Mutational analysis of a nanobody designed against a Mor domain protein

The target was the Mor transcription activator domain-containing protein from the Pseudomonas syringae group.

Target sequence: MADIDFYTLFSGLPDRDDDRFSQIERFYLVHRHALLCTLPWLAAELAENDGILTMSCFIRRYGGSRLYINKSHQDFLKKIEIIISEKTHKQFITHVGASGSLDIPSAWGIFNAFRKVAIQQAITEDMPAQKIANCFGVTERHLRNLAHRELLKHTVS

Starting nanobody, numbered sequentially rather than by an antibody scheme: QVQLQESGGGLVQAGGSLRLTCALSERTSRLYLLGWFRQPPGKEREFVASLNSRVDSTHYTDSVKGRFTISRDNAENTLYLQMNSLKTEDTAVYYCAAERGGMLYRPKDIDYWGQGTQVTVSS

Backbone model:
């Protein structure tokens, strides 16, 4: 089953070798605050402490699973084969329950956080509703409702 | 093609210090992980230290923690390894390494390698 390309359409995040990854990284840098407020806490801490690529690699490999967090930073890095900072590891340890494990956000959850912020930005930039709907897979009715709410809140000259 | 060139190796007495230098042909900001590996005599190449170019965080293998310091100079596209309190077991060929992504400990995941510089620690 190594050659099932259809299922990879649903992975949620591009890998580091995808040409689009640099665009995701730039979008994060430009919209850092909005993304930090929208991302799950684990993804936000990883992105801030260890960079967006590290967060993406971790989520692509472990997203959607329940992962035991070794108390030793070194042992944890050997298990996950991804270098994360001691700061992030300590934050993981702080959030484990009695089992010592964390539920890792899915890649799809991270994708949806980016998509939400990207839609908000497109509305703010007055991109035509039909174009937004086509780009992001949402209805024009939904966008008109969002645009009215955002326009009332954020119309400043 | 990224080229890496190590220098600064040599013979040193136990307890001494050396500073390894790695000149890179590319801007360090285009590379995600910068690091040092070493190959002790008769052993496999092993991880020593890394620097994440995006957030400037560092990581060290346990046997060198507290004695070695990885750093960089972005203006000169140079990576350093300051090696203090050297021990005979630090004797190895030291390699500069870089990758554009990944985040892995294993040599097979490294995109670019230097040619190596010999460090020999005598008792």
């Amino acid at each position: 089953m190594a050659d099932i390309d259809f299922y990879t359409l649903f992975s949620g995040l591009p890998d580091r070798d995808d040409d689009r990854f640099s665009q995701i990284e730039r979008f994060y840098l430009v919209h850092r605050h909005a993304l930090l407020c929208t991302l799950p806490w684990l993804a936000a801490e990883l992105a801030e402490n260890d960079g967006i690529l590290t967060m993406s690699c971790f989520i692509r490999r472990y997203g959607g699973s329940r992962l035991y967090i070794n108390k030793s930073h070194q042992d944890f890095l050997k298990k996950i084969e991804i270098i994360i900072s001691e700061k992030t590891h300590k934050q993981f340890i702080t959030h484990v329950g009695a089992s010592g494990s964390l539920d890792i956000p899915s890649a799809w959850g991270i994708f949806n956080a980016f998509r939400k912020v990207a839609i908000q930005q497109a509305i703010t930039e007055d991109m035509p509703a039909q174009k937004i709907a086509n780009c992001f897979g949402v209805t024009e009715r939904h966008l008109r409702n969002l645009a009215h709410r955002e326009l009332l809140k954020h119309t400043v000259s | 093609q990224v080229q890496l060139q190590e220098s600064g190796g040599g013979l040193v007495q136990a307890g001494g210090s050396l500073r390894l230098t790695c000149a890179l042909s590319e801007r360090t900001s285009r590379l995600y992980l910068l690091g040092w590996f070493r190959q002790p005599p008769g052993k496999e190449r092993e991880f020593v230290a890394s620097l994440n170019s995006r957030v400037d965080s560092t990581h060290y293998t346990d046997s060198v923690k507290g004695r070695f310091t990885i750093s960089r100079d972005n203006a000169e596209n140079t990576l350093y390894l300051q090696m203090n309190s050297l021990k005979t077991e630090d004797t190895a060929v030291y390699y500069c390494a870089a990758e554009r992504g990944g985040m892995l400990y294993r040599p097979k995941d490294i995109d670019y390698w230097g040619q190596g510089t010999q460090v020999t620690v005598s008792s």

All structures and effects reported here were computed, and no binding was measured.

1. The first mutant carried Y32H/Y105V. In CDR1, binder Tyr32 had hydrogen-bonded to target Asp50 and Thr54 and rested on target Leu53, while Tyr105 in CDR3 lay against target Leu77 and Lys78. The pair was predicted to be detrimental to binding. No reliable complex emerged, possibly because the shorter side chains could not reach their partners.

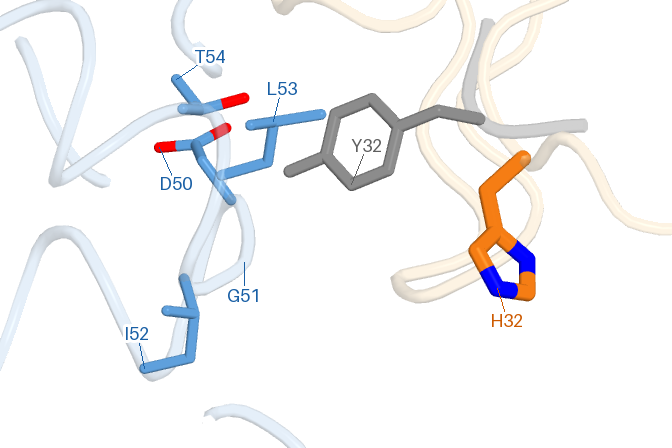
Y32H beside target Asp50 to Thr54, with the old side chain gray, the new one orange and target residues blue. Only one of the repeated predictions is pictured each time, with dashes for its possible hydrogen bonds; only those that persist from model to model count as bonds in the text.

2. S50M/D111Y replaced Ser50 in CDR2, which grazed target Ile83, and Asp111 in CDR3, which formed a salt bridge with target Arg16. Per the model, the mutations probably impaired recognition. The binder could not be placed with confidence, and loss of the charge pair was one possible cause.

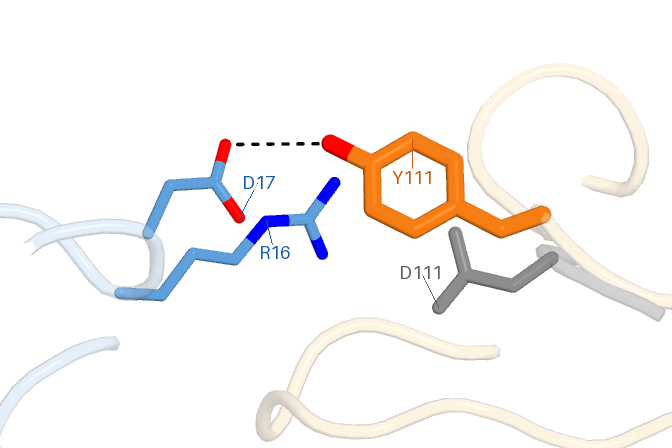
D111Y near target Arg16 and Asp17.

3. V55S/L104K/D111W altered Val55, which lay against target Asn49 and Asp50; Leu104, which brushed target Arg61, Glu81 and Ile82; and Asp111, the partner of target Arg16. The mutant was predicted to be less able to bind. Its docking was uncertain, perhaps because it also lacked that salt bridge, although the other mutations may have contributed.

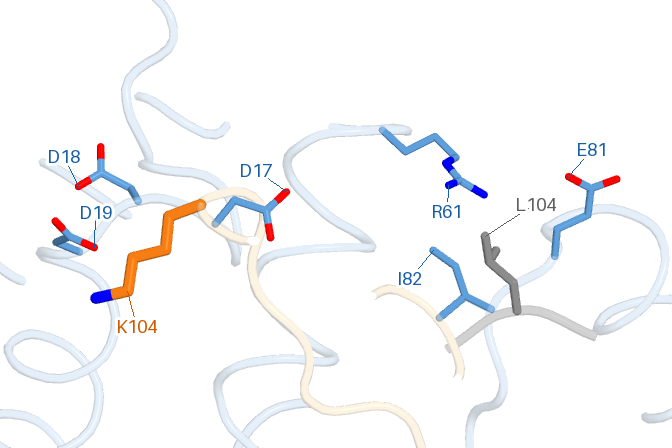
L104K, overlaid on the parent pose, with target Asp17 to Asp19, Arg61, Glu81 and Ile82.

4. S57Y/L104F enlarged two lightly engaged residues, Ser57 near target Asn49 and Asp50, and Leu104 near target Arg61, Glu81 and Ile82. Set against the starting design, this was a far stronger predicted binder, and it became the parent sequence. Tyr57 leaned on target Ser85, Phe104 held no stable contact, and binder Arg106 approached the like-charged target Arg61. These contacts did not explain so large a gain.

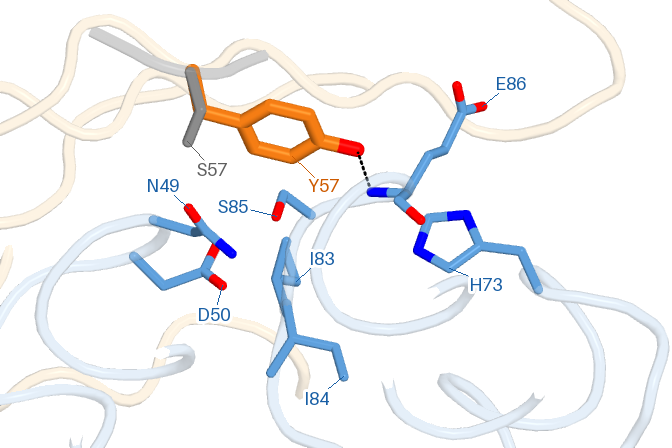
S57Y with target Asn49, Asp50, His73 and Ile83 to Glu86.

5. The binder was next altered by Y57P/R106S. Tyr57 had touched target Ser85, and Arg106 had formed a salt bridge with target Glu81. The modelled grip was greatly loosened, and no dependable pose remained. Proline may have distorted CDR2, while serine could not replace the charge pairing.

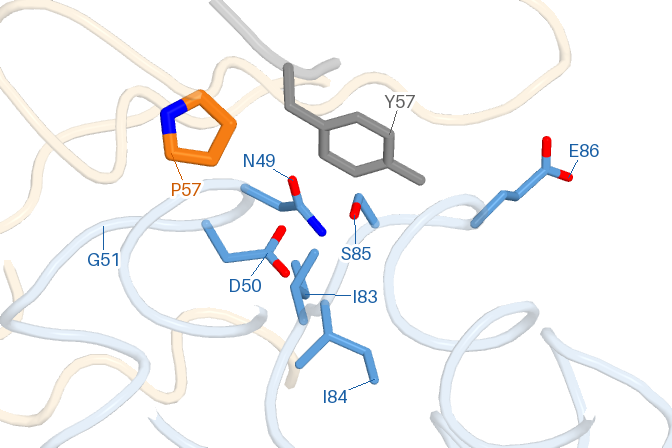
Y57P with target Asn49 to Gly51 and Ile83 to Glu86.

6. S50E/Y57M changed Ser50, at the edge of target Ile83, and Tyr57, against target Ser85. The combination was computed to be highly detrimental to binding. The complex was poorly defined, conceivably because a carboxylate was costly beside the nonpolar target Ile83.

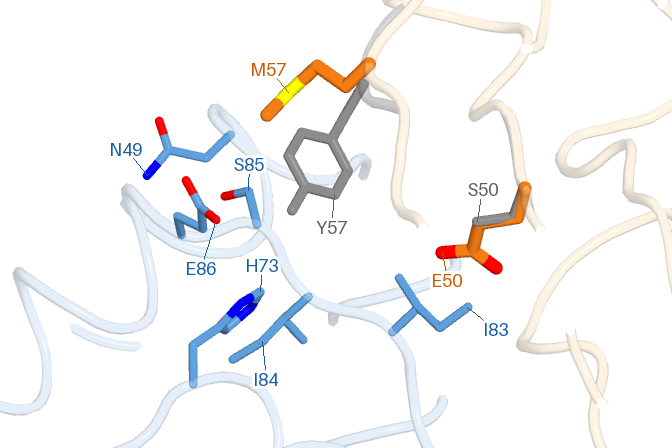
S50E/Y57M, overlaid on the parent pose, with target Asn49, His73 and Ile83 to Glu86.

7. Y57S/M103A removed the ring that met target Ser85 and shortened Met103, which lay on target Arg16 and Cys57. Per the model, recognition was enhanced, and both mutations were kept. Ser57 made no lasting contact, Ala103 only skimmed target Cys57 and Arg61, and binder Asp109 gained a salt bridge with that arginine. The smaller residue may have let CDR3 settle differently, and Tyr57 appeared dispensable in this background.

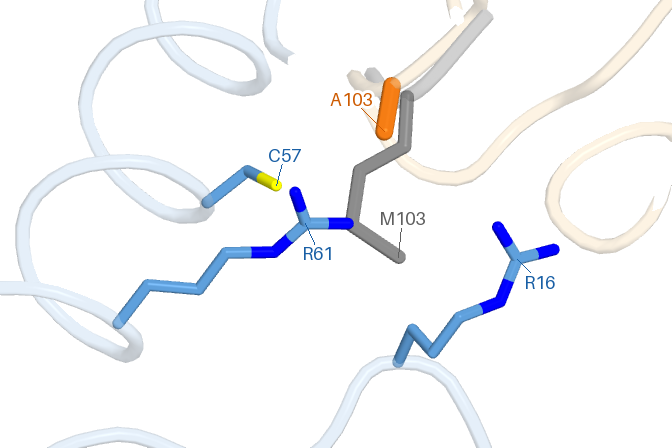
M103A with target Arg16, Cys57 and Arg61.

8. L31P/R54S/E99L replaced Leu31, which had no regular partner, and two salt-bridging residues, Arg54 (to target Glu25) and Glu99 (to target Arg16). The mutant was expected to be much less able to bind. Pro31 remained unengaged, Ser54 grazed target Gly51, and Leu99 rested on target Arg16. Binder Tyr32 lost its hydrogen bonds to the backbone of target Asp50 and Gly51, suggesting that the disturbance spread beyond the mutated sites.

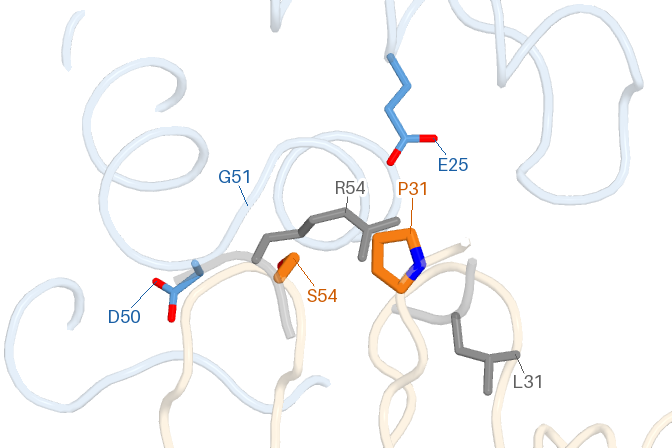
L31P/R54S with target Glu25, Asp50 and Gly51.

9. R54S/Y105L again removed the partner of target Glu25, along with a ring spanning target Leu77, Lys78, Glu81 and Ile83. Relative to the parent sequence, this was a weaker predicted binder. Leu105 reached only target Glu81 and Ile83, Ser54 skimmed target Gly51, and binder Tyr32 lost the same hydrogen bonds as in mutant 8. The repetition pointed to the shared R54S, although it was not tested alone.

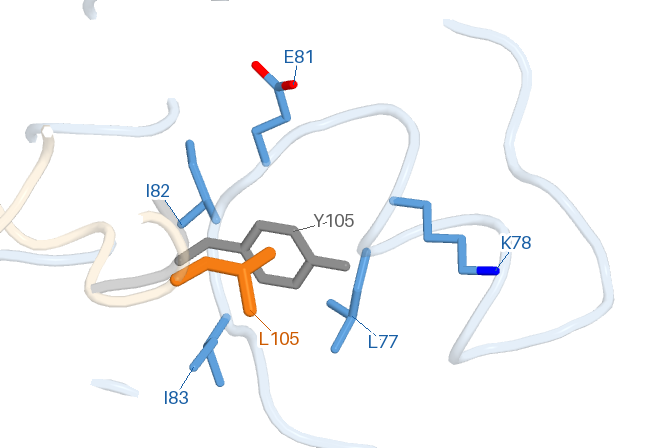
Y105L with target Leu77, Lys78 and Glu81 to Ile83.

10. The binder was altered by Y32P/S50F. Tyr32 had hydrogen-bonded to the backbone of target Asp50, Gly51, Leu53 and Thr54, whereas Ser50 scarcely met target Ile83. The predicted grip was loosened. Pro32 made no stable contact, and target Ile83 gained packing from binder Phe50 and a backbone bond to binder Ala103 but lost contact with binder Tyr105. The additions apparently did not repay the loss of the Tyr32 network.

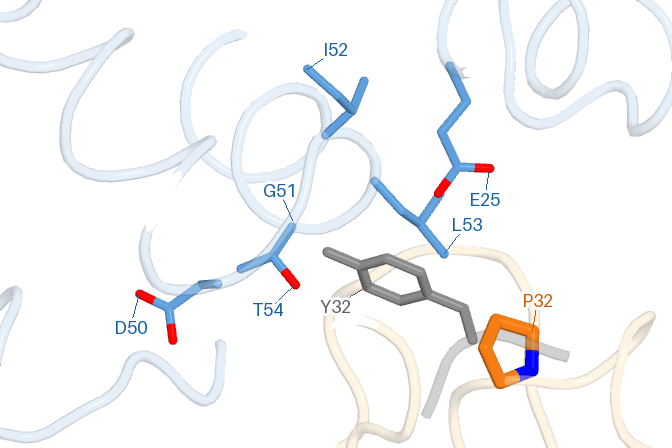
Y32P with target Glu25 and Asp50 to Thr54.

11. R30S/E99L/Y105L changed the unengaged Arg30, the Glu99 that paired with target Arg16, and the Tyr105 that covered target Leu77, Lys78, Glu81 and Ile83. The set was predicted to benefit binding and entered the parent sequence. Ser30 stayed unengaged and Leu99 brushed target Arg16. Leu105 kept all those partners except target Lys78 and added a backbone-to-backbone hydrogen bond with target Glu81. Binder Ala103 made a similar bond with target Ile83 and touched target Thr54, while Phe104 settled on target Arg16. Closer main-chain pairing of CDR3 plausibly explained the gain, which also cast further suspicion on R54S in mutants 8 and 9.

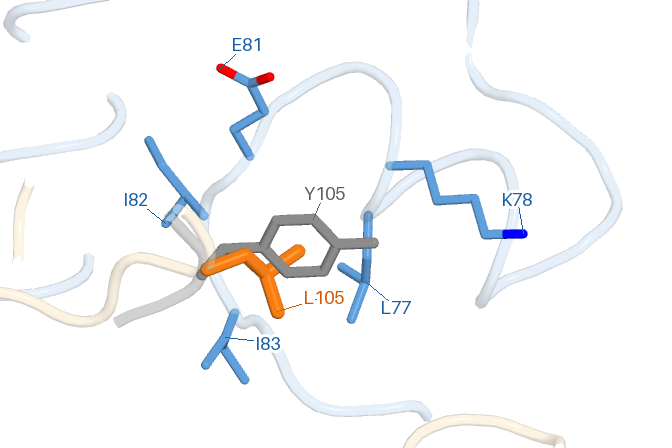
Y105L beside target Leu77, Lys78 and Glu81 to Ile83.

12. S53L/I110Y replaced binder Ser53 and Ile110, neither of which consistently touched the target. Per the model, recognition was enhanced, and both mutations were carried forward. Binder Leu53 found no steady partner, and Tyr110 just reached target Ile83. Binder Ala103 now rested on that isoleucine, while it and Tyr32 stopped packing against target Thr54. These small shifts offered no clear explanation.

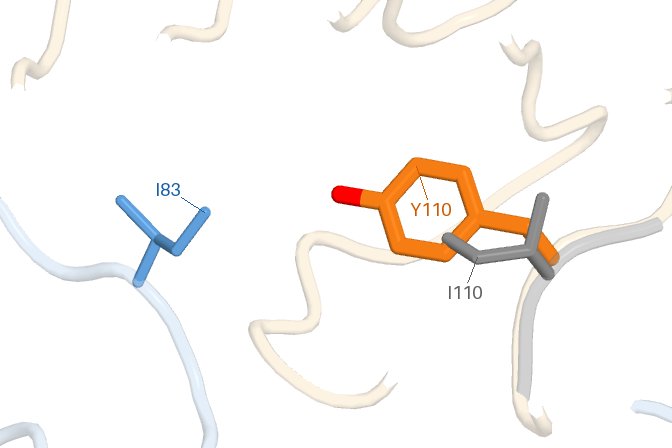
I110Y near target Ile83.

13. N52S/L99W changed Asn52, which hydrogen-bonded to the backbone of target Asp50, and Leu99, which lightly touched target Arg16. The mutant was predicted to be far less able to bind, and it had no trustworthy pose. Serine may have been too short to keep the bond, or tryptophan too bulky for the base of CDR3.

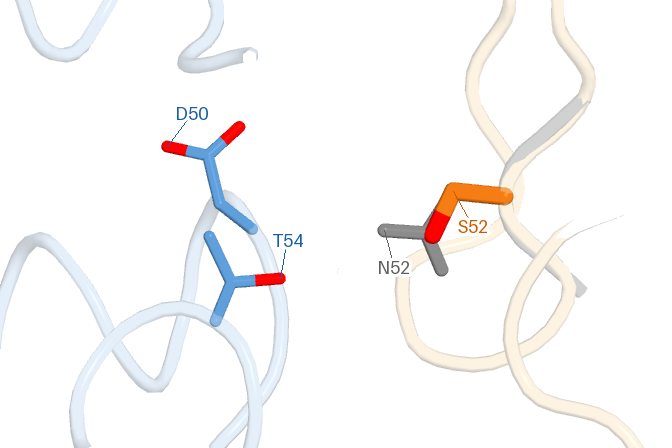
N52S, overlaid on the parent pose, with target Asp50 and Thr54.

14. Y32F/N52E altered two residues bonded to the target backbone, Tyr32 at target Asp50, Gly51, Leu53 and Thr54, and Asn52 at target Asp50. Compared with the parent sequence, this was a far weaker binder in the model. No settled complex was found. Phenylalanine lacked the bonding hydroxyl and glutamate brought negative charge toward an acidic region, so either could have been responsible.

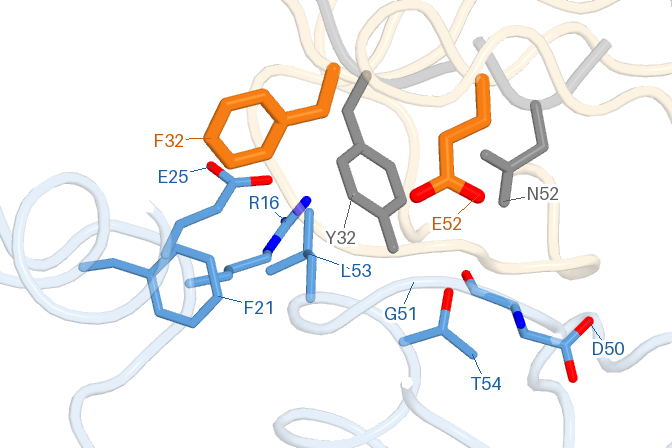
Y32F/N52E with target Arg16, Phe21, Glu25, Asp50, Gly51, Leu53 and Thr54.

15. CDR3 was altered by R100L/A103I/F104H. Arg100 had grazed target Leu53, Ala103 had paired with target Ile83, and Phe104 had lain against target Arg16, Cys57 and Ile82. The computed grip was sharply loosened, leaving the binder's position uncertain. A branched residue may have crowded the backbone pairing, and the more polar histidine may have packed less well.

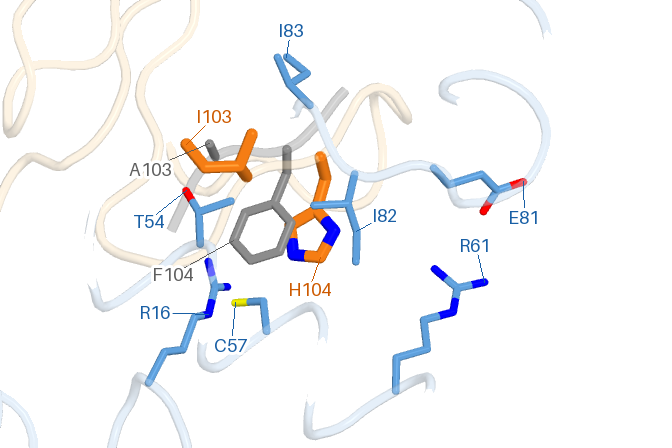
A103I/F104H with target Arg16, Thr54, Cys57, Arg61 and Glu81 to Ile83.

16. H59Y/L99D replaced His59, seated on target Leu77 and Ile83, and Leu99, at the fringe of target Arg16. The pair was predicted to be strongly detrimental to binding. Tyr59 added contact with target His73, and Asp99 formed a salt bridge with target Arg16. However, binder Tyr32 lost its packing against target Glu25 and its bond to target Leu53, and Ala103 no longer rested on target Ile83. The new contacts may have displaced more valuable ones.

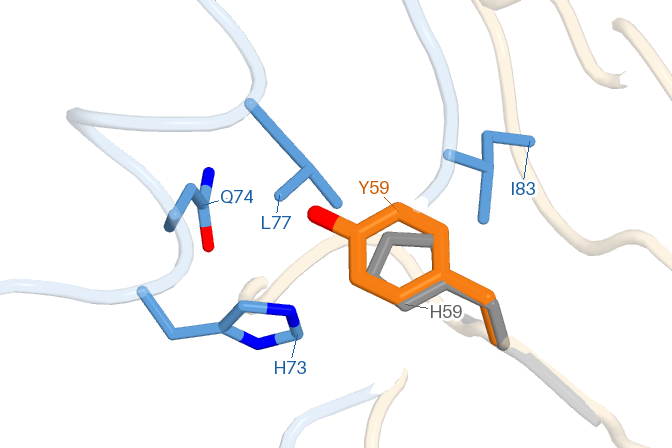
H59Y with target His73, Gln74, Leu77 and Ile83.

17. Y32F/N52R/R106A changed Tyr32 and Asn52, both bonded to the backbone around target Asp50, and Arg106, the partner of target Glu81. Per the model, recognition was severely impaired. No credible pose was obtained, plausibly because three polar anchors were altered together.

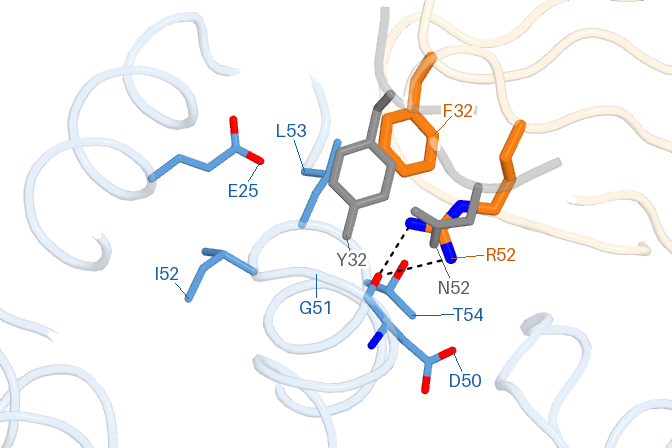
Y32F/N52R with target Glu25 and Asp50 to Thr54.

18. R100P/L105P replaced Arg100, which skimmed target Leu53, and Leu105, which contacted target Leu77, Glu81 and Ile83. The mutant was expected to be much less able to bind, and its placement was unresolved. Lacking an amide hydrogen, proline could not donate a backbone bond to target Glu81, and two prolines may have reshaped CDR3.

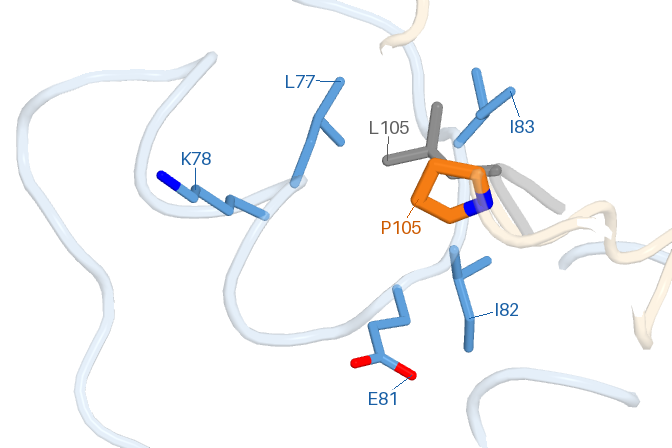
L105P with target Leu77, Lys78 and Glu81 to Ile83.

The best design was mutant 12, which carried R30S/S53L/E99L/M103A/L104F/Y105L/I110Y relative to the start. It had a confidently modelled interface and was predicted to bind far better than the starting nanobody.

Final sequence: QVQLQESGGGLVQAGGSLRLTCALSERTSSLYLLGWFRQPPGKEREFVASLNLRVDSTHYTDSVKGRFTISRDNAENTLYLQMNSLKTEDTAVYYCAALRGGAFLRPKDYDYWGQGTQVTVSS

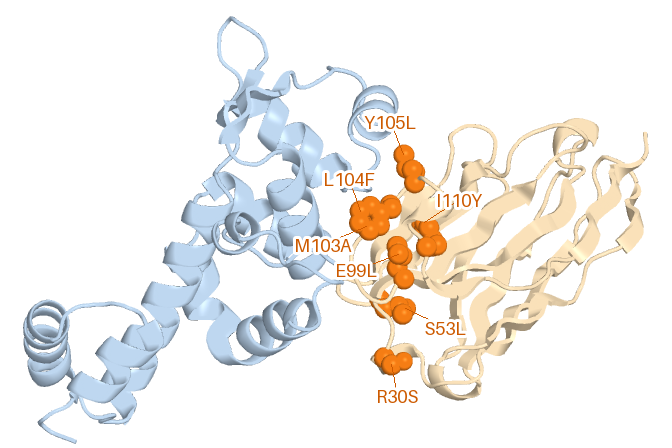
The final complex, with the target pale blue, the binder pale orange and side chains differing from the start as orange spheres.

Overall, the predictions favored keeping polar anchors around target Asp50 to Thr54: a hydroxyl-bearing ring at binder position 32 and an amide at 52, supported by Arg54 pairing with target Glu25. In CDR3 they favored a small Ala103 and an aliphatic Leu105, whose backbones bonded to target Ile83 and Glu81, flanking an aromatic Phe104. Binder Phe47 and His59 also covered target Ile83, while binder Lys65, Arg106 and Asp111 complemented target Glu86, Glu81 and Arg16, respectively.

The predictions disfavored mutants that replaced binder Tyr32, Asn52, Arg54, Arg106 or Asp111, enlarged Ser50, or put proline in the binding loops. At binder position 99, the best design held leucine rather than a salt-bridging acid. Because mutations always came in groups, these preferences remained inferences, but added side-chain contacts appeared to matter less than preserving hydrogen bonds to the target backbone.